# Designing a minibinder against lysozyme

Target, lysozyme: MSNWVLKSSDPNLLSDIKLYEGTISYQSKLGYYKDNKFWTYKDSLGYPTIGYGHLLTEGENFKTGLTESQANELLAKDLASKVADAKSLYEQYNMTGGIELQKVLTQMVFQMGKGKVSQFKNTLSCMGRGDYKGAAAGMRNSAWYKQTTSRAEKLAKIVESL

Starting binder: QLTEDEAYEEFLASLKEVKEQLKKGGLTPEEYKKIVDELEDVAQKMLQYNLDGFRRKRLMRAIEESLKAIKGKVDKERYENVEKALDELKKQ

Co-folded model of the target and the binder:
């Protein structure tokens, strides 16, 4: 039995994603959040978008807007595949770490995709045997870390403290 | 090397230009060739960067739609090279 407990609706996981996809304060300044709702807007490429980064699919509309609760539910739905991918890696490496490790792994998958995270073989192996200082060192020694240093360092600090 | 934010802005600018050219219409065969080359260049560069999932999804949708819009207007091999790069991006 896997020790995986993270759900894509976890408010701390959602909070970290919202920091990068646009807070309510930021969206209010742009006119995308008003009257206590998120409204559909066009992104930089002209694609209809709503909530926390949800790209509308064919046939979707949100004419009545989204409450914050509805936007959270939509974000959780959009993250479900990333949570499943992280769980797959967690099980592959026989990890037993708790929810903080599970959130880190999920955010790595969100930032890089499962394919690139799976290439962190030594780091993932360290996580599997509970060598969290070794895992954090592997995270810091990566192209990912160099490309997104502030975000990646936040995750590495969590791992090294486990 | 570029940060993830810098790379995203570069790819975004390239794809905005492609979309504007395609919307304008009246393109010559040489202009179509430049577009398919640009689509391949962006897709190949995206493989080198760790873009977050929502950003990656937006860029890929723009490449896919632009590629569809030029089907039959460019060399089949060039068209297929972009498709192969997109397939690799989907595996991430």
């Amino acid at each position: 039995m896997s020790n995986w407990v993270l759900k894509s609706s976890d408010p701390n996981l959602l909070s970290d994603i919202k920091l990068y996809e646009g807070t309510i304060s930021y969206q209010s300044k742009l006119g995308y959040y008003k009257d206590n709702k998120f409204w559909t807007y066009k992104d930089s490429l002209g694609y209809p978008t709503i909530g926390y980064g949800h790209l509308l699919t064919e046939g979707e509309n949100f004419k009545t807007g989204l409450t914050e609760s509805q936007a959270n539910e939509l974000l959780a739905k959009d993250l479900a595949s990333k949570v499943a991918d992280a769980k797959s890696l967690y099980e592959q490496y026989n990890m037993t770490g708790g929810i903080e490790l599970q959130k880190v792994l999920t955010q790595m998958v969100f930032q890089m995709g499962k394919g690139k995270v799976s290439q962190f073989k030594n780091t993932l192996s360290c996580m599997g045997r509970g060598d969290y200082k070794g895992a954090a060192a592997g995270m810091r020694n990566s192209a990912w870390y160099k490309q997104t240093t502030s975000r990646a360092e936040k995750l590495a600090k969590i791992v090294e403290s486990l | 090397q570029l940060t993830e934010d810098e790379a995203y802005e570069e790819f975004l600018a390239s794809l905005k230009e492609v979309k504007e050219q395609l919307k304008k219409g009246g393109l010559t065969p040489e202009e179509y060739k430049k577009i398919v080359d640009e689509l391949e260049d962006v897709a190949q560069k995206m493989l080198q960067y760790n873009l977050d999932g929502f950003r990656r999804k937006r860029l890929m949708r723009a490449i896919e739609e632009s590629l569809k819009a030029i089907k039959g207007k460019v060399d089949k091999e060039r068209y297929e090279n972009v498709e192969k790069a997109l397939d690799e991006l989907k595996k991430q």

Every structure and outcome here is computed, and no measured affinity backs any of them.

## Design 1: K19I

Q: The binder's K19, in helix 1, lies against the target's L45 and hydrogen-bonds to its Y47. What does K19I do?

A: The prediction comes out level with the start, which remains the running best. Isoleucine cannot make the hydrogen bond but rests against both residues, so nonpolar contact may compensate.

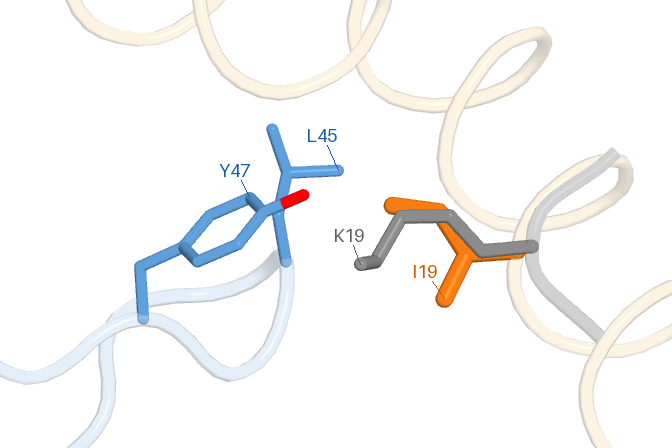
K19I beside the target's L45 and Y47, with the old side chain gray, the new one orange and target residues blue. Here and below, any dashes link polar atoms that lie close in one sampled model; the text counts only contacts that most of the models share.

## Design 2: Y49T

Q: In a binder loop, Y49 leans on the target's Q147 and makes a backbone hydrogen bond with its K116. How does Y49T fare?

A: It ties in the prediction and is not kept. The K116 bond survives. Binder positions 49 and 48 lose their contact and backbone bond with Q147, respectively, but N50 settles against it, perhaps making up the difference.

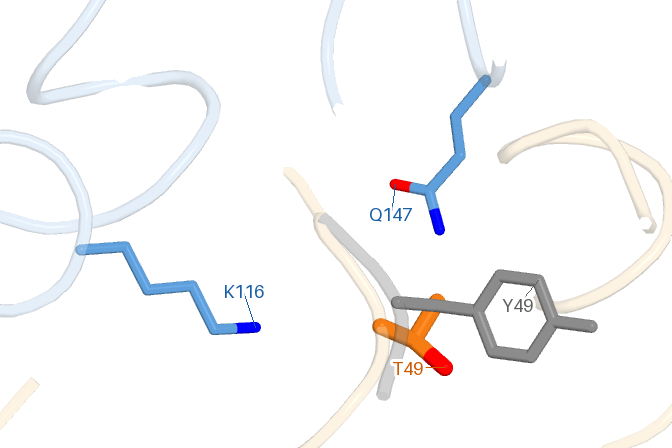
Y49T with the target's K116 and Q147.

## Design 3: R58Y

Q: The binder's R58, in helix 3, packs and forms a salt bridge with the target's D43, and hydrogen-bonds to its T49 and G53 backbone. What follows from R58Y?

A: This design comes out far behind in the prediction and is dropped. No reliable binding arrangement emerges, so new contacts cannot be read. Neutral tyrosine probably cannot replace an arginine that both pairs with an acid and donates several hydrogen bonds.

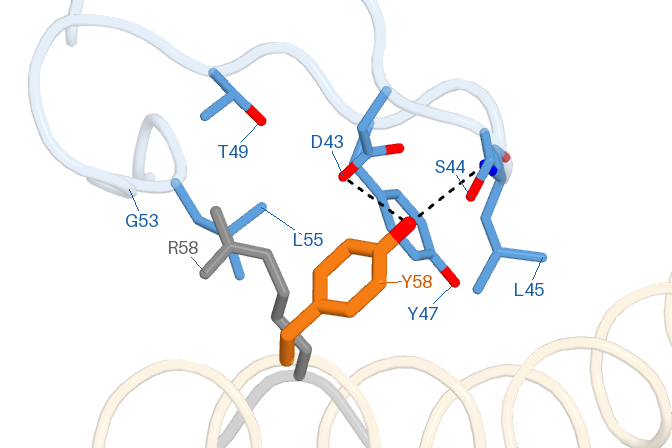
R58Y among the target's D43, L45, Y47, T49 and G53.

## Design 4: K16G and F54L

Q: The binder's K16, in helix 1, touches the target's S44. Its F54, in helix 3, nestles among the target's E21, G53, L75, D78 and F110. What happens with K16G and F54L together?

A: The pair falls far behind in the prediction, leaving the start as the running best. The binder's placement becomes uncertain. Glycine may weaken the helix and leucine may underfill the pocket, but this design cannot separate the two effects.

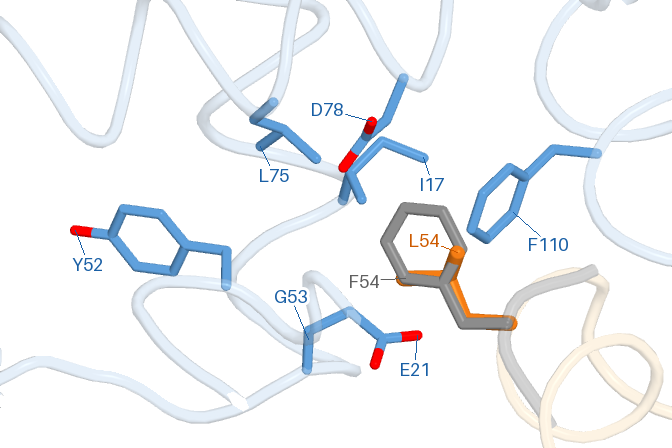
F54L among the target's E21, G53, L75, D78 and F110.

## Design 5: Y49E

Q: The binder's Y49 still has its contact with the target's Q147 and its backbone bond to K116. What if Y49E puts an acid there?

A: The prediction shows no real change, so tyrosine stays. Glutamate keeps the K116 bond but gives up the Q147 contact, and the binder's Q48 loses its backbone bond to Q147. With threonine also tolerated, this side chain seems to matter little.

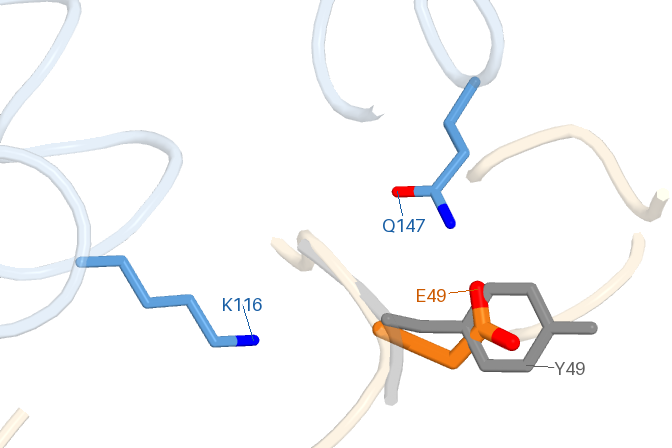
Y49E with the target's K116 and Q147.

## Design 6: E65D

Q: The binder's E65, in helix 3, rests on the target's Y47 and hydrogen-bonds to it. What does shortening it with E65D do?

A: E65D comes out ahead in the prediction and joins the running best. Aspartate keeps both interactions, and the binder's K19 now also lies against Y47. A shorter side chain may hold the same bond with less flexibility to give up, though such similar contacts do not establish the cause.

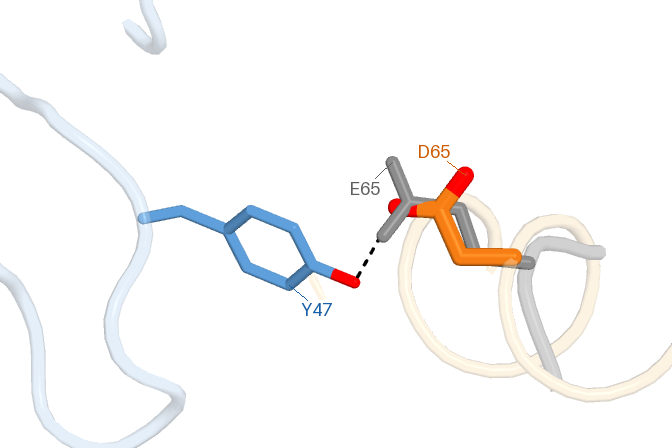
E65D beside the target's Y47.

## Design 7: K19I and N50S

Q: The binder's K19 now touches the target's L45 and Y47, hydrogen-bonding to the latter. Its loop residue N50 sits against the target's M112 and W144, with backbone and side-chain hydrogen bonds to Q147. How do K19I and N50S fare together?

A: They come out ahead in the prediction, and both enter the running best. I19 keeps only L45, while S50 keeps W144 and the backbone bond to Q147. Fewer contacts do not explain a gain. K19I was neutral earlier, which hints at serine fitting better, but N50S is not tested alone.

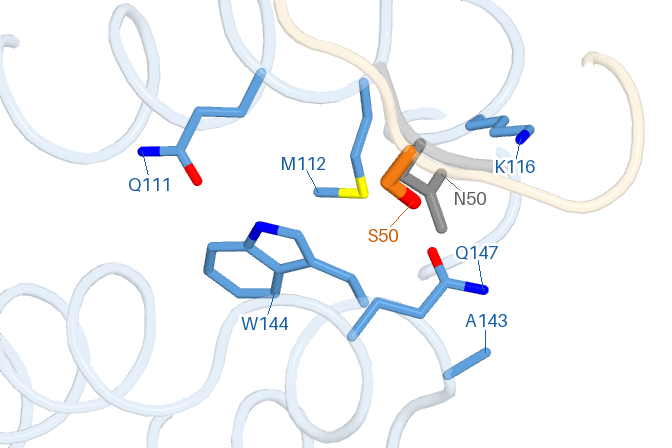
N50S near the target's M112, W144 and Q147.

## Design 8: D52S

Q: The binder's loop residue D52 touches the target's F110 and forms a salt bridge with R151, while sitting near the like-charged E21. Where does D52S land?

A: It finishes about even in the prediction, and aspartate is retained. Serine only grazes these residues and the target's Q111. Losing an attraction and a repulsion together may roughly cancel out.

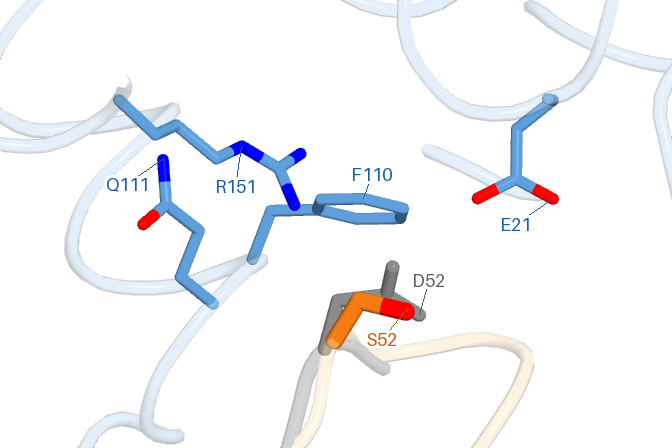
D52S with the target's E21, F110, Q111 and R151.

## Design 9: R58V

Q: In the running best, the binder's R58 packs and pairs with the target's D43 and hydrogen-bonds to its T49. What is the effect of R58V?

A: The prediction puts valine far behind, so arginine stays. V58 merely brushes the target's D43, L45 and L55. A short, nonpolar side chain offers neither reach nor charge, and this site appears to want both.

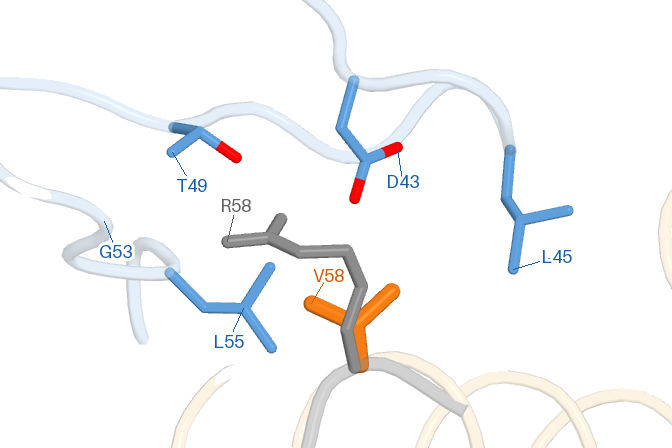
R58V near the target's D43, L45, T49 and L55.

## Design 10: S50L

Q: The binder's S50 lies against the target's W144 and makes a backbone hydrogen bond with Q147. What does the bulkier S50L bring?

A: It comes out behind in the prediction and is set aside. Leucine keeps those interactions and adds contact with the target's M112 and K116, but the binder's Y49 comes away from Q147. The extra bulk may displace the loop, so touching more of the target need not help.

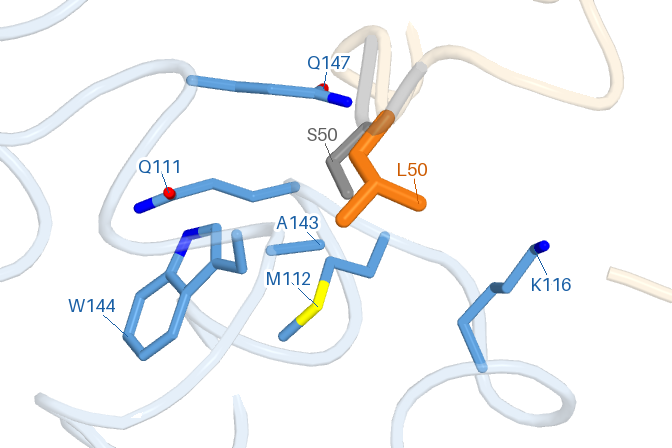
S50L with the target's M112, K116, W144 and Q147.

## Design 11: L51H

Q: The binder's loop residue L51 only skims the target's F110, Q111 and M112. Does L51H matter?

A: The two are neck and neck in the prediction, and leucine remains. Histidine likewise just skims F110 and Q111. Elsewhere the binder's E4 gains contact with the target's Q147, while S50 loses W144. Position 51 probably contributes little directly.

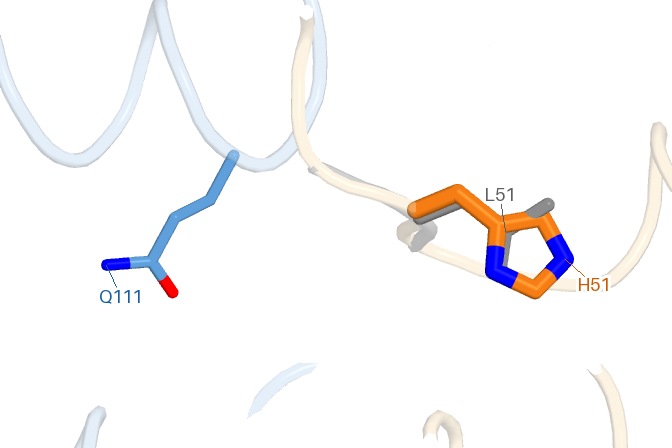
L51H beside the target's Q111.

## Design 12: I19V and R58Y

Q: The binder's I19 rests on the target's L45, while R58 packs and pairs with its D43 and hydrogen-bonds to T49. What comes of I19V with R58Y?

A: This combination comes out far behind in the prediction, and neither mutation is kept. V19 hardly reaches L45. Y58 lies against the target's D43, L45, Y47 and L55 and hydrogen-bonds to D43 and the L45 backbone, yet the salt bridge and T49 bond are gone. R58Y alone caused a large drop earlier, so it is the likelier cause, although I19V may contribute.

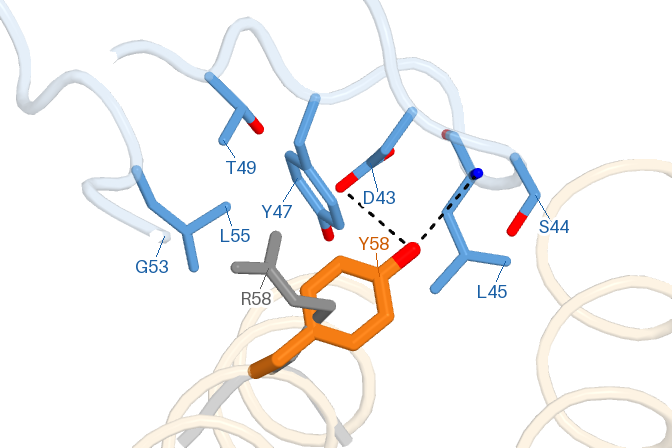
R58Y with the target's D43, L45, Y47, T49 and L55.

## Design 13: A62Y

Q: The binder's small A62, in helix 3, sits against the target's Y47. How does A62Y change things?

A: In the prediction it comes out behind, so alanine stays. Tyrosine touches the target's L45 and Y47 and hydrogen-bonds to D43. The binder's K16 gains contact with L45, but R58 shifts its packing from D43 to L55, and F54 loses the target's G53. The ring may be nudging these neighbors out of their preferred positions.

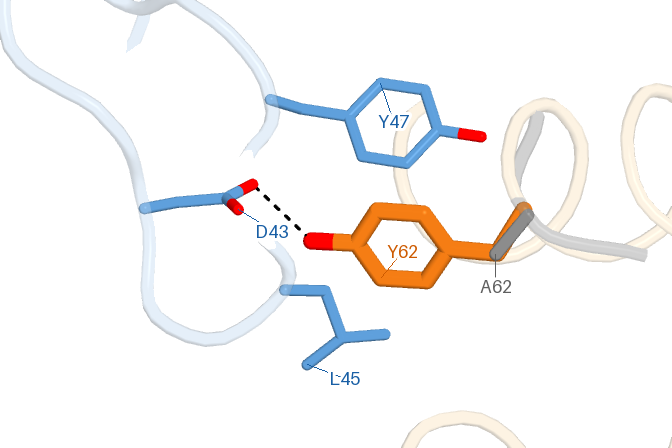
A62Y among the target's D43, L45 and Y47.

## Design 14: L2V

Q: Near the binder's N-terminus, L2 makes only glancing contact with the target's Q147. What about L2V?

A: The prediction is essentially unchanged, as is the running best. Valine makes the same glancing contact, consistent with a position at the fringe of the interface.

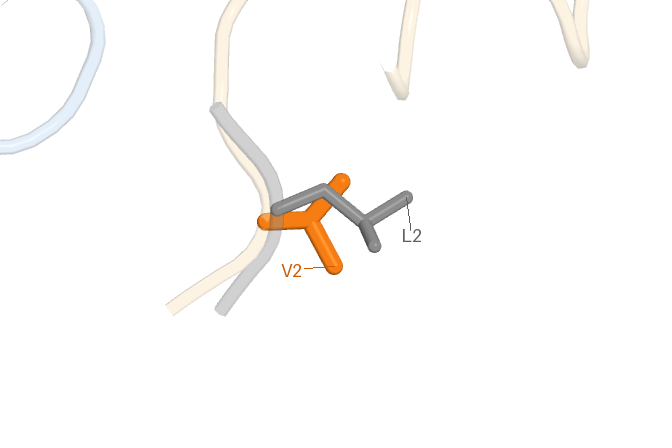
L2V, with no target residue close enough to be drawn.

## Design 15: G53E

Q: The binder's G53, at the start of helix 3, makes a backbone-to-backbone hydrogen bond with the target's F110. What happens when G53E adds a side chain?

A: Glutamate comes out ahead in the prediction and becomes part of the running best. It keeps the backbone bond, lies against the target's F110 and K82, and forms a salt bridge with K82. That lysine also has the binder's positive R56 nearby, so an acid plausibly suits the spot. The gain comes despite the binder's Y49 losing its bond to K116 and R58 its packing against D43.

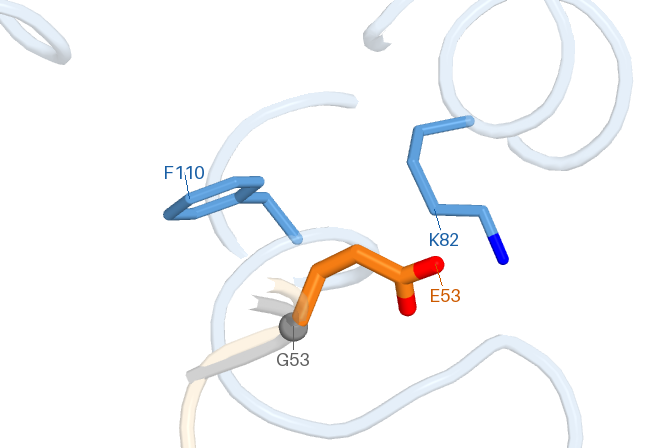
G53E with the target's K82 and F110.

## Design 16: F54L

Q: The binder's F54 still sits among the target's E21, G53, L75, D78 and F110. What does F54L do by itself?

A: Leucine comes out behind in the prediction, and phenylalanine is retained. L54 touches E21, G53 and F110 but no longer L75 or D78, suggesting that the ring fills the pocket better. The binder's R58 regains packing with D43 but loses its bond to the target's G53 backbone. The drop is milder than with K16G alongside, though the surrounding sequence has also changed.

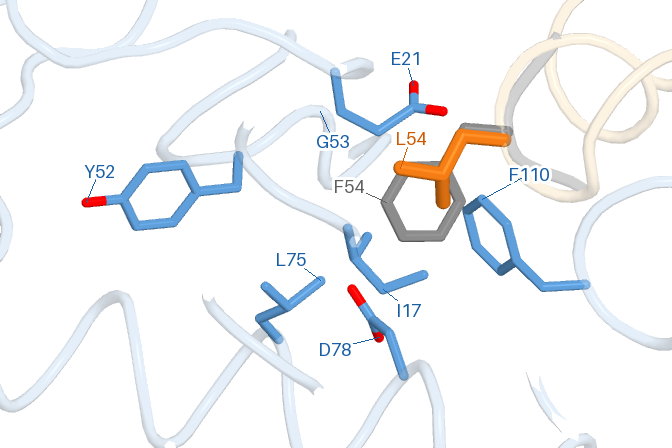
F54L with the target's E21, G53, L75, D78 and F110.

## Design 17: K76E

Q: The binder's K76, in helix 4, has no lasting contact with the target. What does reversing its charge with K76E do?

A: The result is a draw in the prediction, so lysine stays. Glutamate also makes no lasting contact, which probably explains the indifference, although the binder's R58 again packs against the target's D43.

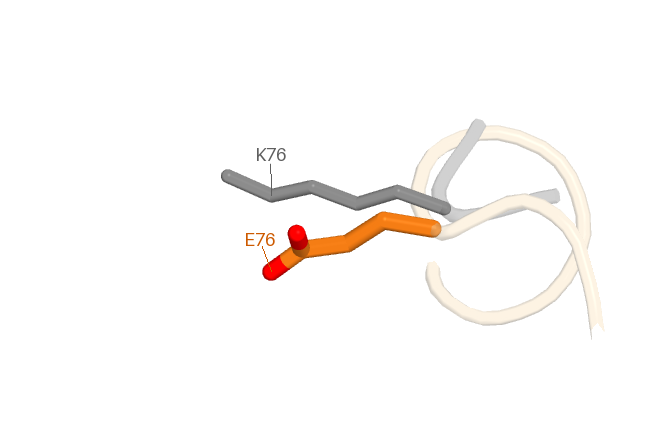
K76E, with no target residue near enough to be shown.

## What lysozyme wants from a binder

The overall best is design 15, which carries K19I, N50S, G53E and E65D and comes out far ahead of the start in the prediction.

Final binder: QLTEDEAYEEFLASLKEVIEQLKKGGLTPEEYKKIVDELEDVAQKMLQYSLDEFRRKRLMRAIEDSLKAIKGKVDKERYENVEKALDELKKQ

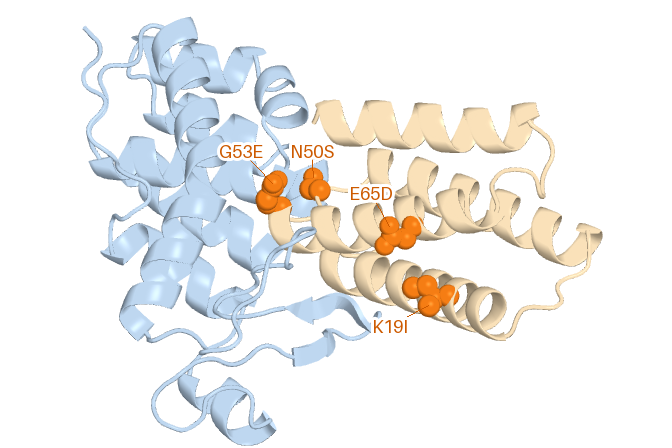
The final complex, with the target pale blue, the binder pale orange and side chains that differ from the start as orange spheres.

The predictions favor an interface built around the binder's helix 3. They want arginine at 58 to pair with the target's D43 and hydrogen-bond to its T49 and G53 backbone. They prefer phenylalanine at 54, reaching the target's L75 and D78, and glutamate at 53 opposite its K82. Against the target's Y47, they favor a small alanine at 62 and a short, hydrogen-bonding aspartate at 65.

In the preceding loop, a small serine at 50 suits the target's W144 and Q147, although its predicted gain comes paired with isoleucine at 19, which rests on the target's L45. Binder positions 2, 49, 51, 52 and 76 tolerate the mutations tried.

Above all, the predictions argue against giving up the arginine at 58, even for a ring that makes new contacts. They also disfavor shrinking position 54 to leucine or adding bulk at 50 or 62.